# Designing a minibinder against bacterial HPPK

The target is 2-amino-4-hydroxy-6-hydroxymethyldihydropteridine pyrophosphokinase (HPPK), a bacterial enzyme of folate synthesis.

Target sequence: MAHTYLSLGSNLSDRLLYLRRAVQHLSSIPDSRLCGISPIYETEPVSPIAQGDFLNLAISFETGLAPEPLLRTLKDAERAAGRTASPRWGPREIDIDILFYDDLDVAFDGLVIPHPEMHLRRFVLAPLADIAPDLVHPRLGLTVRELLQVCPDAHRVQPFELVQGIV

Starting binder, 87 residues: MSKDEYWEFIRRGLRILVRLRKRIDALLARAEDESASDEEREELERRVEEIIREMERVSEQYGGRGALEFIRREIDDFFDRLARRRR

Computed backbone of the complex, before any changes:
């Protein structure tokens, strides 16, 4: 079993509904176990295109799937949650990104682990720090907490109201 | 820039910023100590501001925008709360 961390985001329509659907689908993946879910954050979009705020959360997940099958399964989960075709960098019903897969450092066409931008994105680091603050980035040698503390991203990231039944 | 050059560049800058942030945290802990005088707290606040300016210079050098507004807001709120408790 590998330990992986995912980032989920939604900034279209009923954002919370899309996140809930995605989490429900991830919880049903065979040979896998959802281990933790962060609080939800409301965040400014990091995009050249004007669009509404995201809701973001991080997930800790164990899986017997190798990285490529995992990626395909996550793309299926996006579609099952309601993801439709959208312009590049435009608003989306749901995004699911792989942040870490154990301590792997791999780069294929379409699959880069660790996520190549996570250290530059406060909307990734803040939720992740809630569930894995001491996790070490295999390429940078710094913990998630340390990365968050010095993250250069000035985009607004703030806790979203009270927790609810995401799971 | 090659991928290895990019990662070495980023790693170097982030490690410097982390060291500077740890110095800030140590100064904040001293300022929060109930035995610290108003004069000592003012000096600690000035030292923290100097370190923030250094972090901004480092961030710009290593390709980060001077987007340390979260840190500045956090620090300003810290010293504002500290001043209110003493009044």
């Amino acid at each position: 079993m590998a330990h992986t961390y995912l980032s989920l985001g939604s900034n279209l329509s009923d954002r919370l509904l899309y996140l809930r659907r995605a989490v429900q689908h991830l919880s049903s993946i065979p040979d896998s176990r959802l281990c933790g879910i962060s609080p939800i954050y409301e965040t400014e979009p990091v995009s050249p295109i004007a669009q509404g705020d995201f809701l973001n959360l991080a997930i800790s997940f164990e899986t017997g799937l190798a990285p490529e099958p995992l990626l395909r399964t996550l793309k299926d989960a996006e579609r099952a949650a309601g993801r439709t075709a959208s312009p590049r960098w435009g608003p989306r019903e749901i995004d699911i990104d792989i942040l870490f897969y154990d301590d792997l450092d791999v780069a294929f066409d379409g699959l880069v682990i660790p996520h190549p931008e996570m250290h530059l994105r406060r909307f990734v680091l803040a939720p992740l720090a809630d569930i894995a603050p001491d996790l070490v980035h295999p390429r940078l040698g710094l913990t998630v907490r340390e990365l968050l503390q010095v993250c250069p991203d000035a985009h607004r990231v703030q806790p979203f109201e009270l927790v609810q039944g995401i799971v | 820039m090659s991928k290895d050059e990019y990662w070495e560049f980023i790693r170097r800058g982030l490690r410097i910023l982390v060291r500077l942030r740890k110095r800030i945290d140590a100064l904040l802990a001293r300022a929060e100590d109930e035995s610290a005088s108003d004069e000592e707290r003012e000096e600690l606040e000035r030292r923290v501001e100097e370190i923030i300016r250094e972090m901004e210079r480092v961030s710009e050098q290593y390709g980060g925008r001077g987007a340390l507004e979260f840190i500045r807001r956090e620090i300003d709120d810290f010293f504002d709360r500290l001043a209110r408790r003493r009044r």

The site on the target includes helical residues H119, R122 and E146 through V150, plus loops carrying P116, H137, R139 through L142, and C151 through A154. All structures and outcomes here are model predictions, with no experimental measurements behind them. Each design is made from, and compared with, the best one so far, called the working design.

## Helix 1 and the binder's loop

The first design makes the swaps L17->I and K22->P in the binder's helix 1. L17 packs against target V150, and K22 forms a salt bridge with target E146. Predicted binding is much weaker, with no reliable pose. Proline cannot keep the salt bridge and probably disrupts the helix.

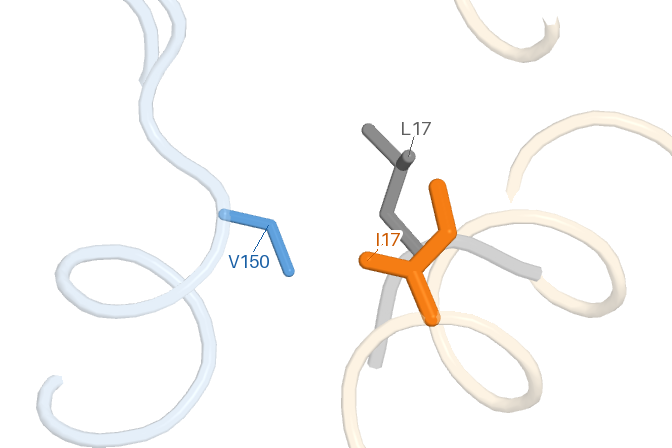
L17->I beside target V150, with the old side chain in gray, the new one in orange and the target in blue. Dashes in these pictures mark polar contacts in a single prediction; the text goes by what most predictions agree on, which may be fewer bonds.

Next come L14->V and A67->F. L14 rests on target L140 and L142, while A67, in a binder loop, touches target A154. The modelled interaction gets much weaker, and the binder's placement is uncertain. Valine may be too short, or phenylalanine too bulky.

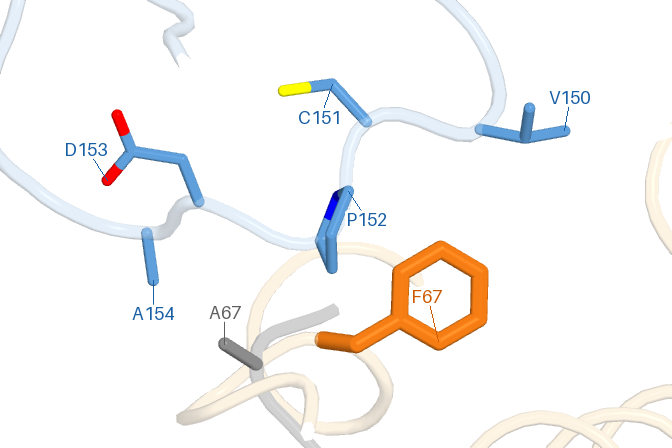
A67->F near target V150 through A154.

L14->V is then paired with A67->I, changing the same contacts. This too is expected to be a far weaker binder, with no dependable pose. The shared valine is a suspect, though both designs also enlarge residue 67.

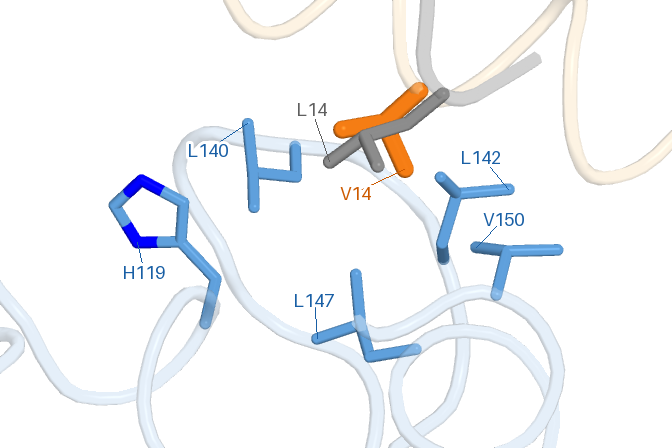
L14->V among target H119, L140, L142, L147 and V150.

## Around target V150

L17->Y and R21->E replace a leucine lying on target V150 and an arginine that grazes Q149 and V150. The pair is predicted to destabilize the complex severely, leaving its geometry unresolved. The ring may crowd V150, and glutamate adds negative charge in the neighborhood of target E146.

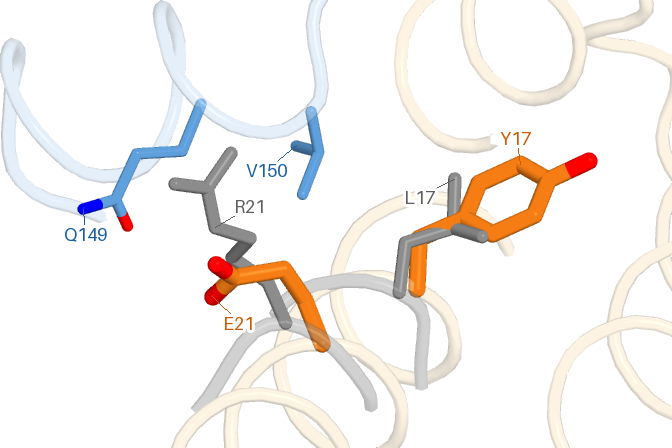
R21->E and L17->Y beside target Q149 and V150.

L17->R and K22->R put arginines at the contacts with target V150 and E146. Predicted binding is weaker. Both contacts survive, so they don't explain the drop, though a charge beside nonpolar V150 may be costly.

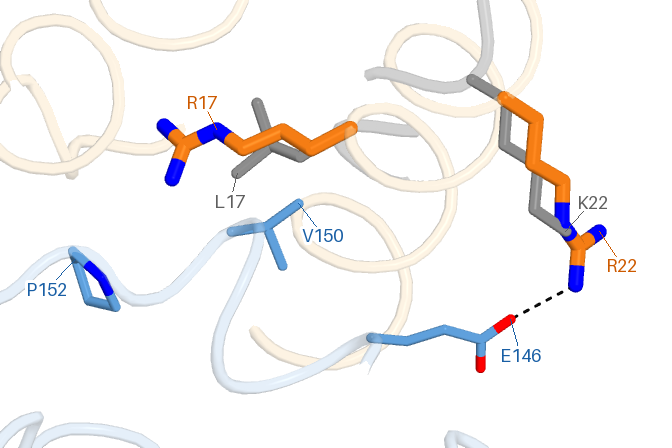
L17->R and K22->R with target E146, V150 and P152.

## Along helix 1

W7->I and R21->S alter a tryptophan that covers target H119, H137, R139 and L140, and the arginine at the edge of Q149 and V150. The modelled interaction gets far weaker, and no convincing pose emerges. Isoleucine probably cannot cover as much as the broad indole ring, although the serine may also matter.

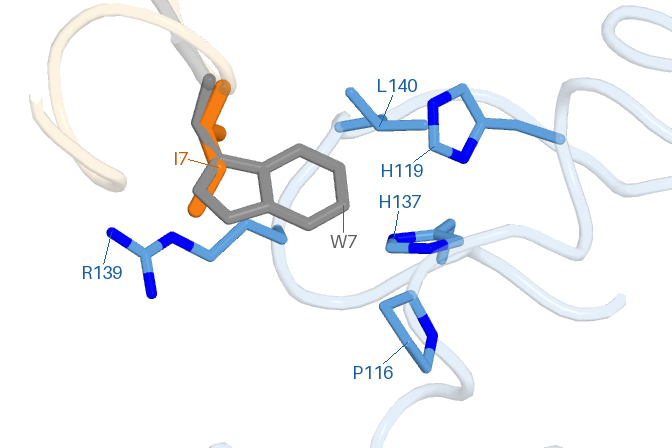
W7->I, overlaid on the earlier pose, with target P116, H119, H137, R139 and L140.

Y6 hydrogen-bonds to target H119, and L17 meets target V150. With Y6->R and L17->I, the design is expected to be a much weaker binder, and its docking is unclear. Isoleucine branches close to the backbone, which may suit this helical position poorly.

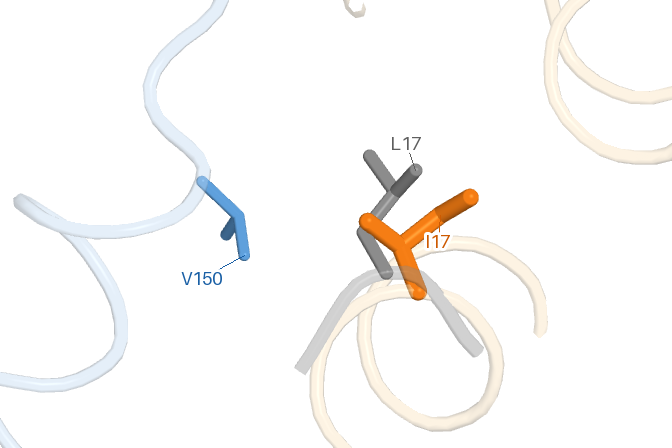
L17->I next to target V150.

D4->S and L17->V change the salt bridge to target R139 and the packing on V150. Predicted binding falls sharply, again without a trustworthy pose. Serine gives up the charge pair, and valine branches as isoleucine does, so either could be responsible.

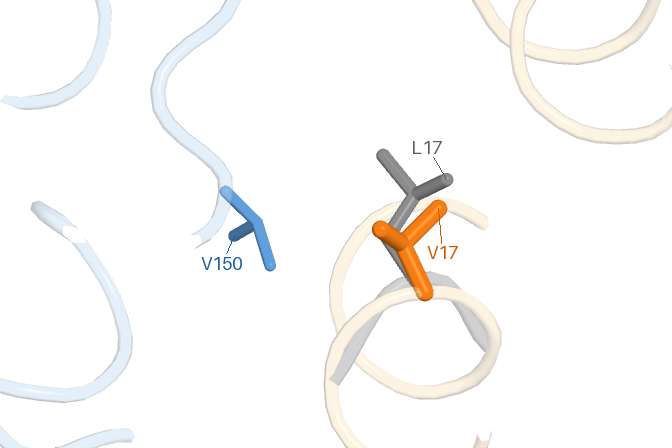
L17->V next to target V150.

## Facing target L140 and L142

R15->E and V18->L replace two residues that lie against target L142, with V18 also touching E146 and V150. The swaps are predicted to destabilize the complex. E15 makes no lasting contact, and L18 keeps only E146 and V150. Binder I10 picks up target L140, but binder R11 loses its hydrogen bond to the R139 backbone. Uncovering L142 is a plausible cost.

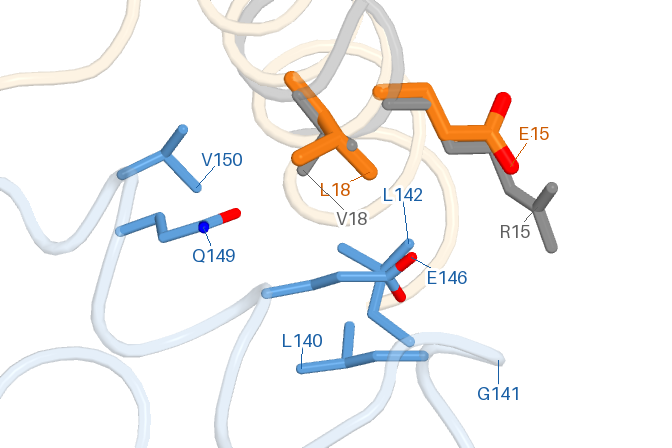
V18->L and R15->E near target L140, L142, E146 and V150.

R15->D and D25->E change the arginine on target L142 and an aspartate that brushes Q149. The modelled interaction gets much weaker. E25 gains a hydrogen bond to Q149, but D15 hardly reaches L142, and binder Y6 loses its bond to H119. Both acids tried at 15 seem to lack arginine's reach.

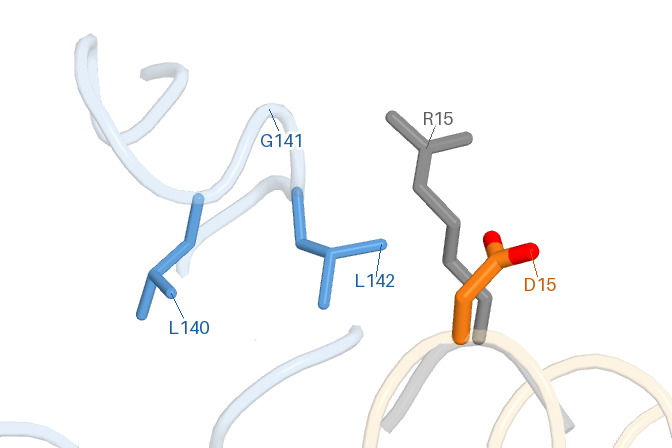
R15->D beside target L140, G141 and L142.

R11 bonds to the backbone of target R139, close to its like charge, and L14 sits on L140 and L142. R11->W with L14->A gives far weaker predicted binding and no well-defined pose. Tryptophan removes the charge repulsion but probably the hydrogen bond too, while alanine likely leaves a gap.

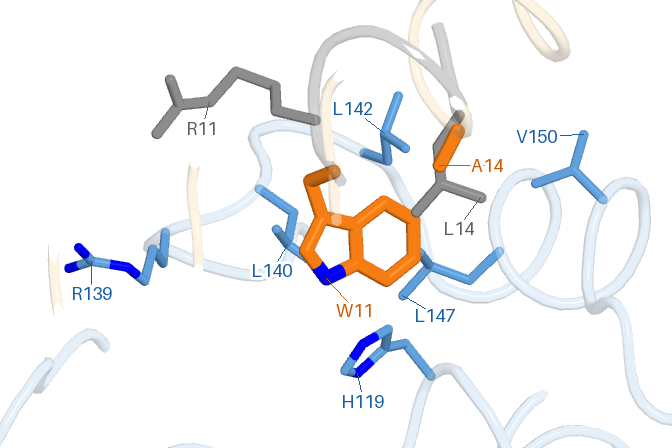
R11->W and L14->A with target H119, R139, L140 and L142.

## The target's Q149 to A154 stretch

L17->M and A67->N revisit the contacts with target V150 and A154. This is expected to be a stronger binder, and it becomes the working design. M17 stays on V150, while N67 only skims P152. Binder R21 now packs on V150 and bonds to the Q149 backbone, and W7 adds target P116, although the Y6 bond to H119 and binder F70's contact with A154 disappear. Flexible, uncharged methionine may let the helix settle better, but neither swap is tested alone.

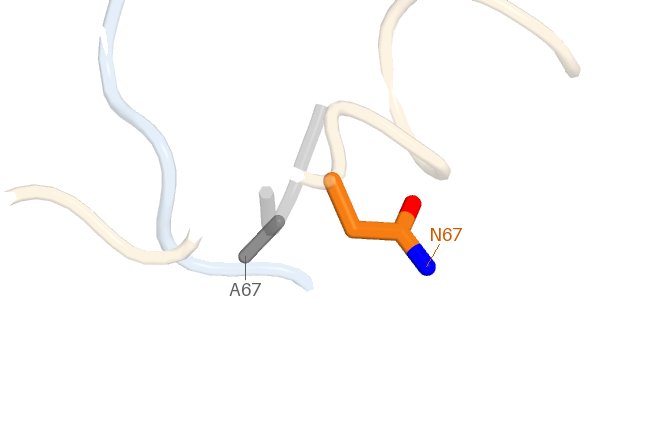
A67->N, with the old binder overlaid on the new pose and no target residue close enough to draw.

G64->L and F70->W change a loop glycine with no stable target contact and a helix 3 phenylalanine resting on target R122. The pair is predicted to stabilize the complex, and both swaps join the working design. L64 packs on target P152. W70 keeps R122, adds L148 and Q149, and hydrogen-bonds to the C151 backbone, presumably through the ring NH that phenylalanine lacks. Binder R15 also packs on L142. Both larger side chains plausibly help by covering more surface.

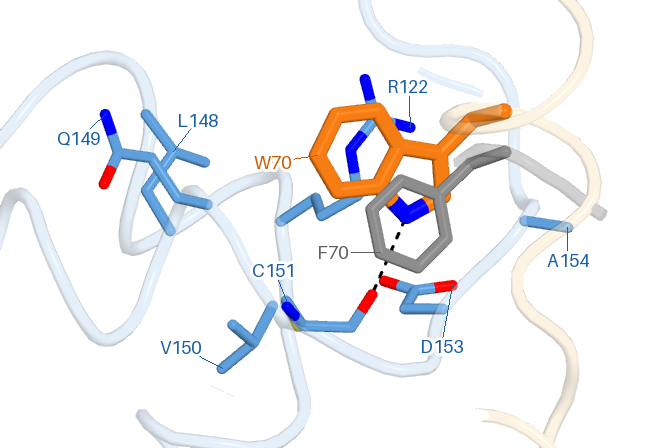
F70->W among target R122, L148, Q149, C151 and A154.

## Near target H119 and Q149

I10->Q and R21->V replace a residue on the fringe of target H119 and L140, and the arginine holding the Q149 backbone and V150. Predicted binding is much weaker. Q10 bonds to H119 and V21 still touches V150, but the Q149 bond is gone. Binder R15, K22 and W70 also lose target L142, E146 and L148, respectively. New polar contacts from binder K3 and Y6 apparently cannot compensate.

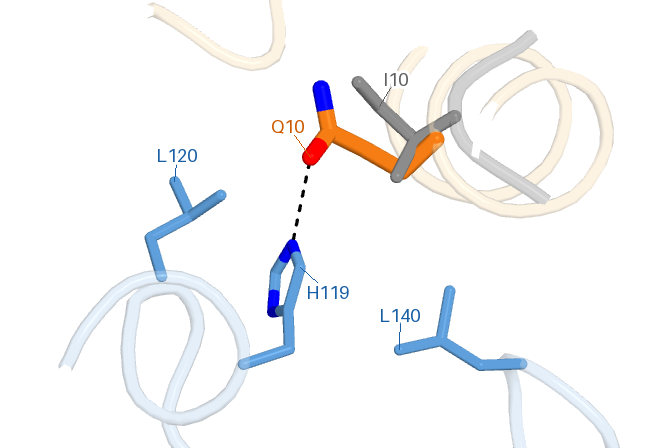
I10->Q beside target H119, L120 and L140.

K3->D accompanies I10->Q in the next design, with K3 only just reaching target R139. Predicted binding is essentially unchanged, and the working design stays. D3 remains peripheral, and Q10 again bonds to H119. Glutamine looks tolerable, which points to R21->V as the previous design's problem.

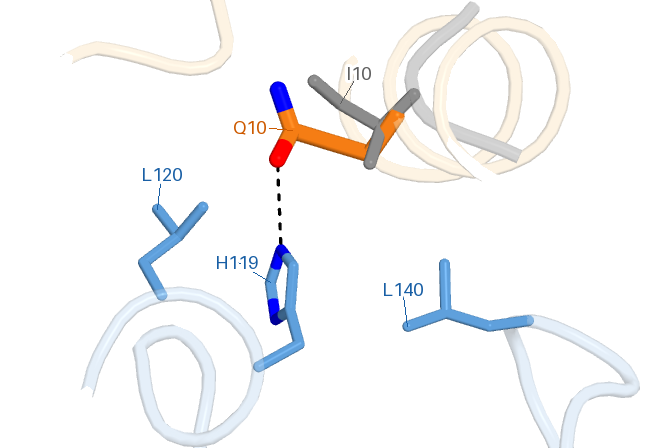
I10->Q with target H119, L120 and L140.

R21->V and D25->N change the backbone bond to target Q149 and a glancing contact with the same residue. The modelled interaction weakens greatly. V21 packs on Q149 and V150, and N25 makes no regular contact. Although binder L14 gains L142, the same R15, K22 and W70 contacts vanish, suggesting that arginine 21 helps seat the whole binder.

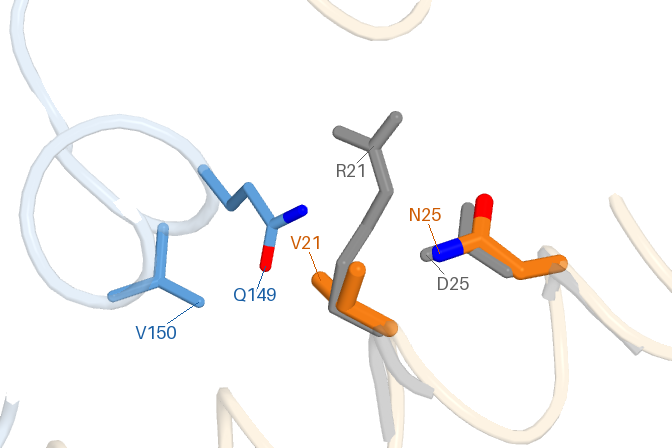
R21->V and D25->N beside target Q149 and V150.

## Helix 1 and helix 3

D4->E and L14->Y modify the salt bridge to target R139 and the packing on L140. The result is expected to be a weaker binder. E4 keeps the bridge, and Y14 bonds to the H119 backbone while packing on H119, L142, L147 and V150. Binder N67 gains A154, but W7 loses P116. Despite its extra contacts, tyrosine may be too large to let the helix sit as before.

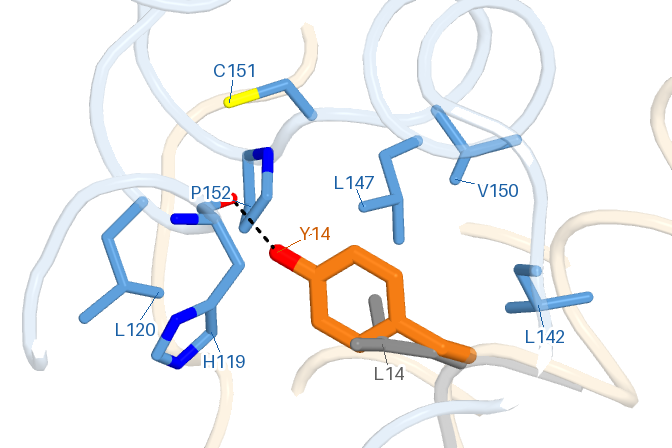
L14->Y among target H119, L142, L147 and V150.

N67->L and W70->E replace an asparagine lightly touching target P152 through A154 and the tryptophan spanning R122, L148, Q149 and C151. They are predicted to destabilize the complex greatly. L67 packs on V150 through P152, but E70 finds no consistent partner, not even R122. Binder R21 lets go of Q149 and V150, and binder L68 leaves P152. Losing the ring is the likeliest cause.

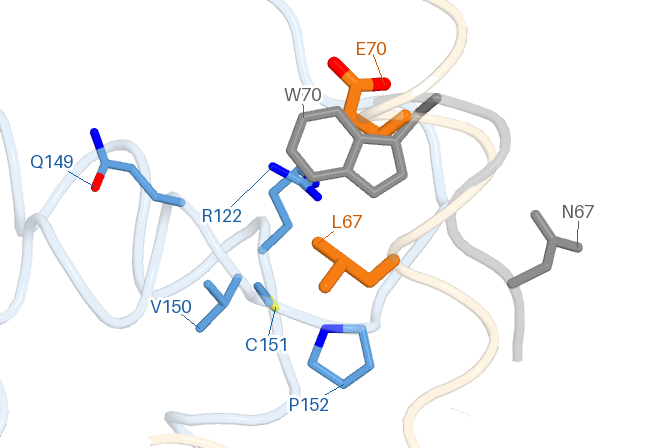
N67->L and W70->E near target R122 and Q149 through P152, with the old binder overlaid on the new pose.

## What this target wants

The best design carries L17->M, G64->L, A67->N and F70->W. Its predicted binding is much stronger than the starting binder's, and its interface is modelled with confidence.

Final sequence: MSKDEYWEFIRRGLRIMVRLRKRIDALLARAEDESASDEEREELERRVEEIIREMERVSEQYGLRGNLEWIRREIDDFFDRLARRRR

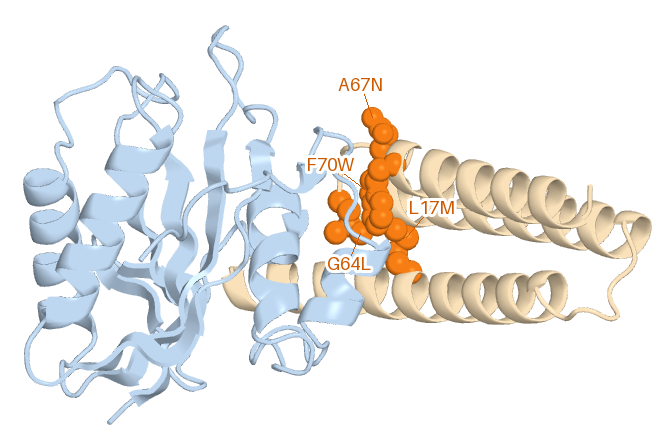
The final complex, with the target in pale blue, the binder in pale orange and the changed side chains as orange spheres.

The predictions favor nonpolar cover for two target patches. Around L140 and L142, the binder uses the broad ring of W7, a medium-sized L14, the long R15 and a compact V18. Around V150 and P152, it uses flexible M17, helped by M55, L64 and L68. Binder R21 and W70 combine packing with hydrogen bonds to the target's backbone, while D4 and K22 pair with target R139 and E146. Binder positions 3 and 10 appear more forgiving.

Because swaps come in pairs, individual blame is uncertain. Still, the predictions argue against shrinking binder residues 7 or 21, putting smaller or aromatic side chains at 14, and placing acids at 15 or 70. They also disfavor isoleucine, valine, tyrosine or arginine at 17, proline at 22 and large nonpolar side chains at 67.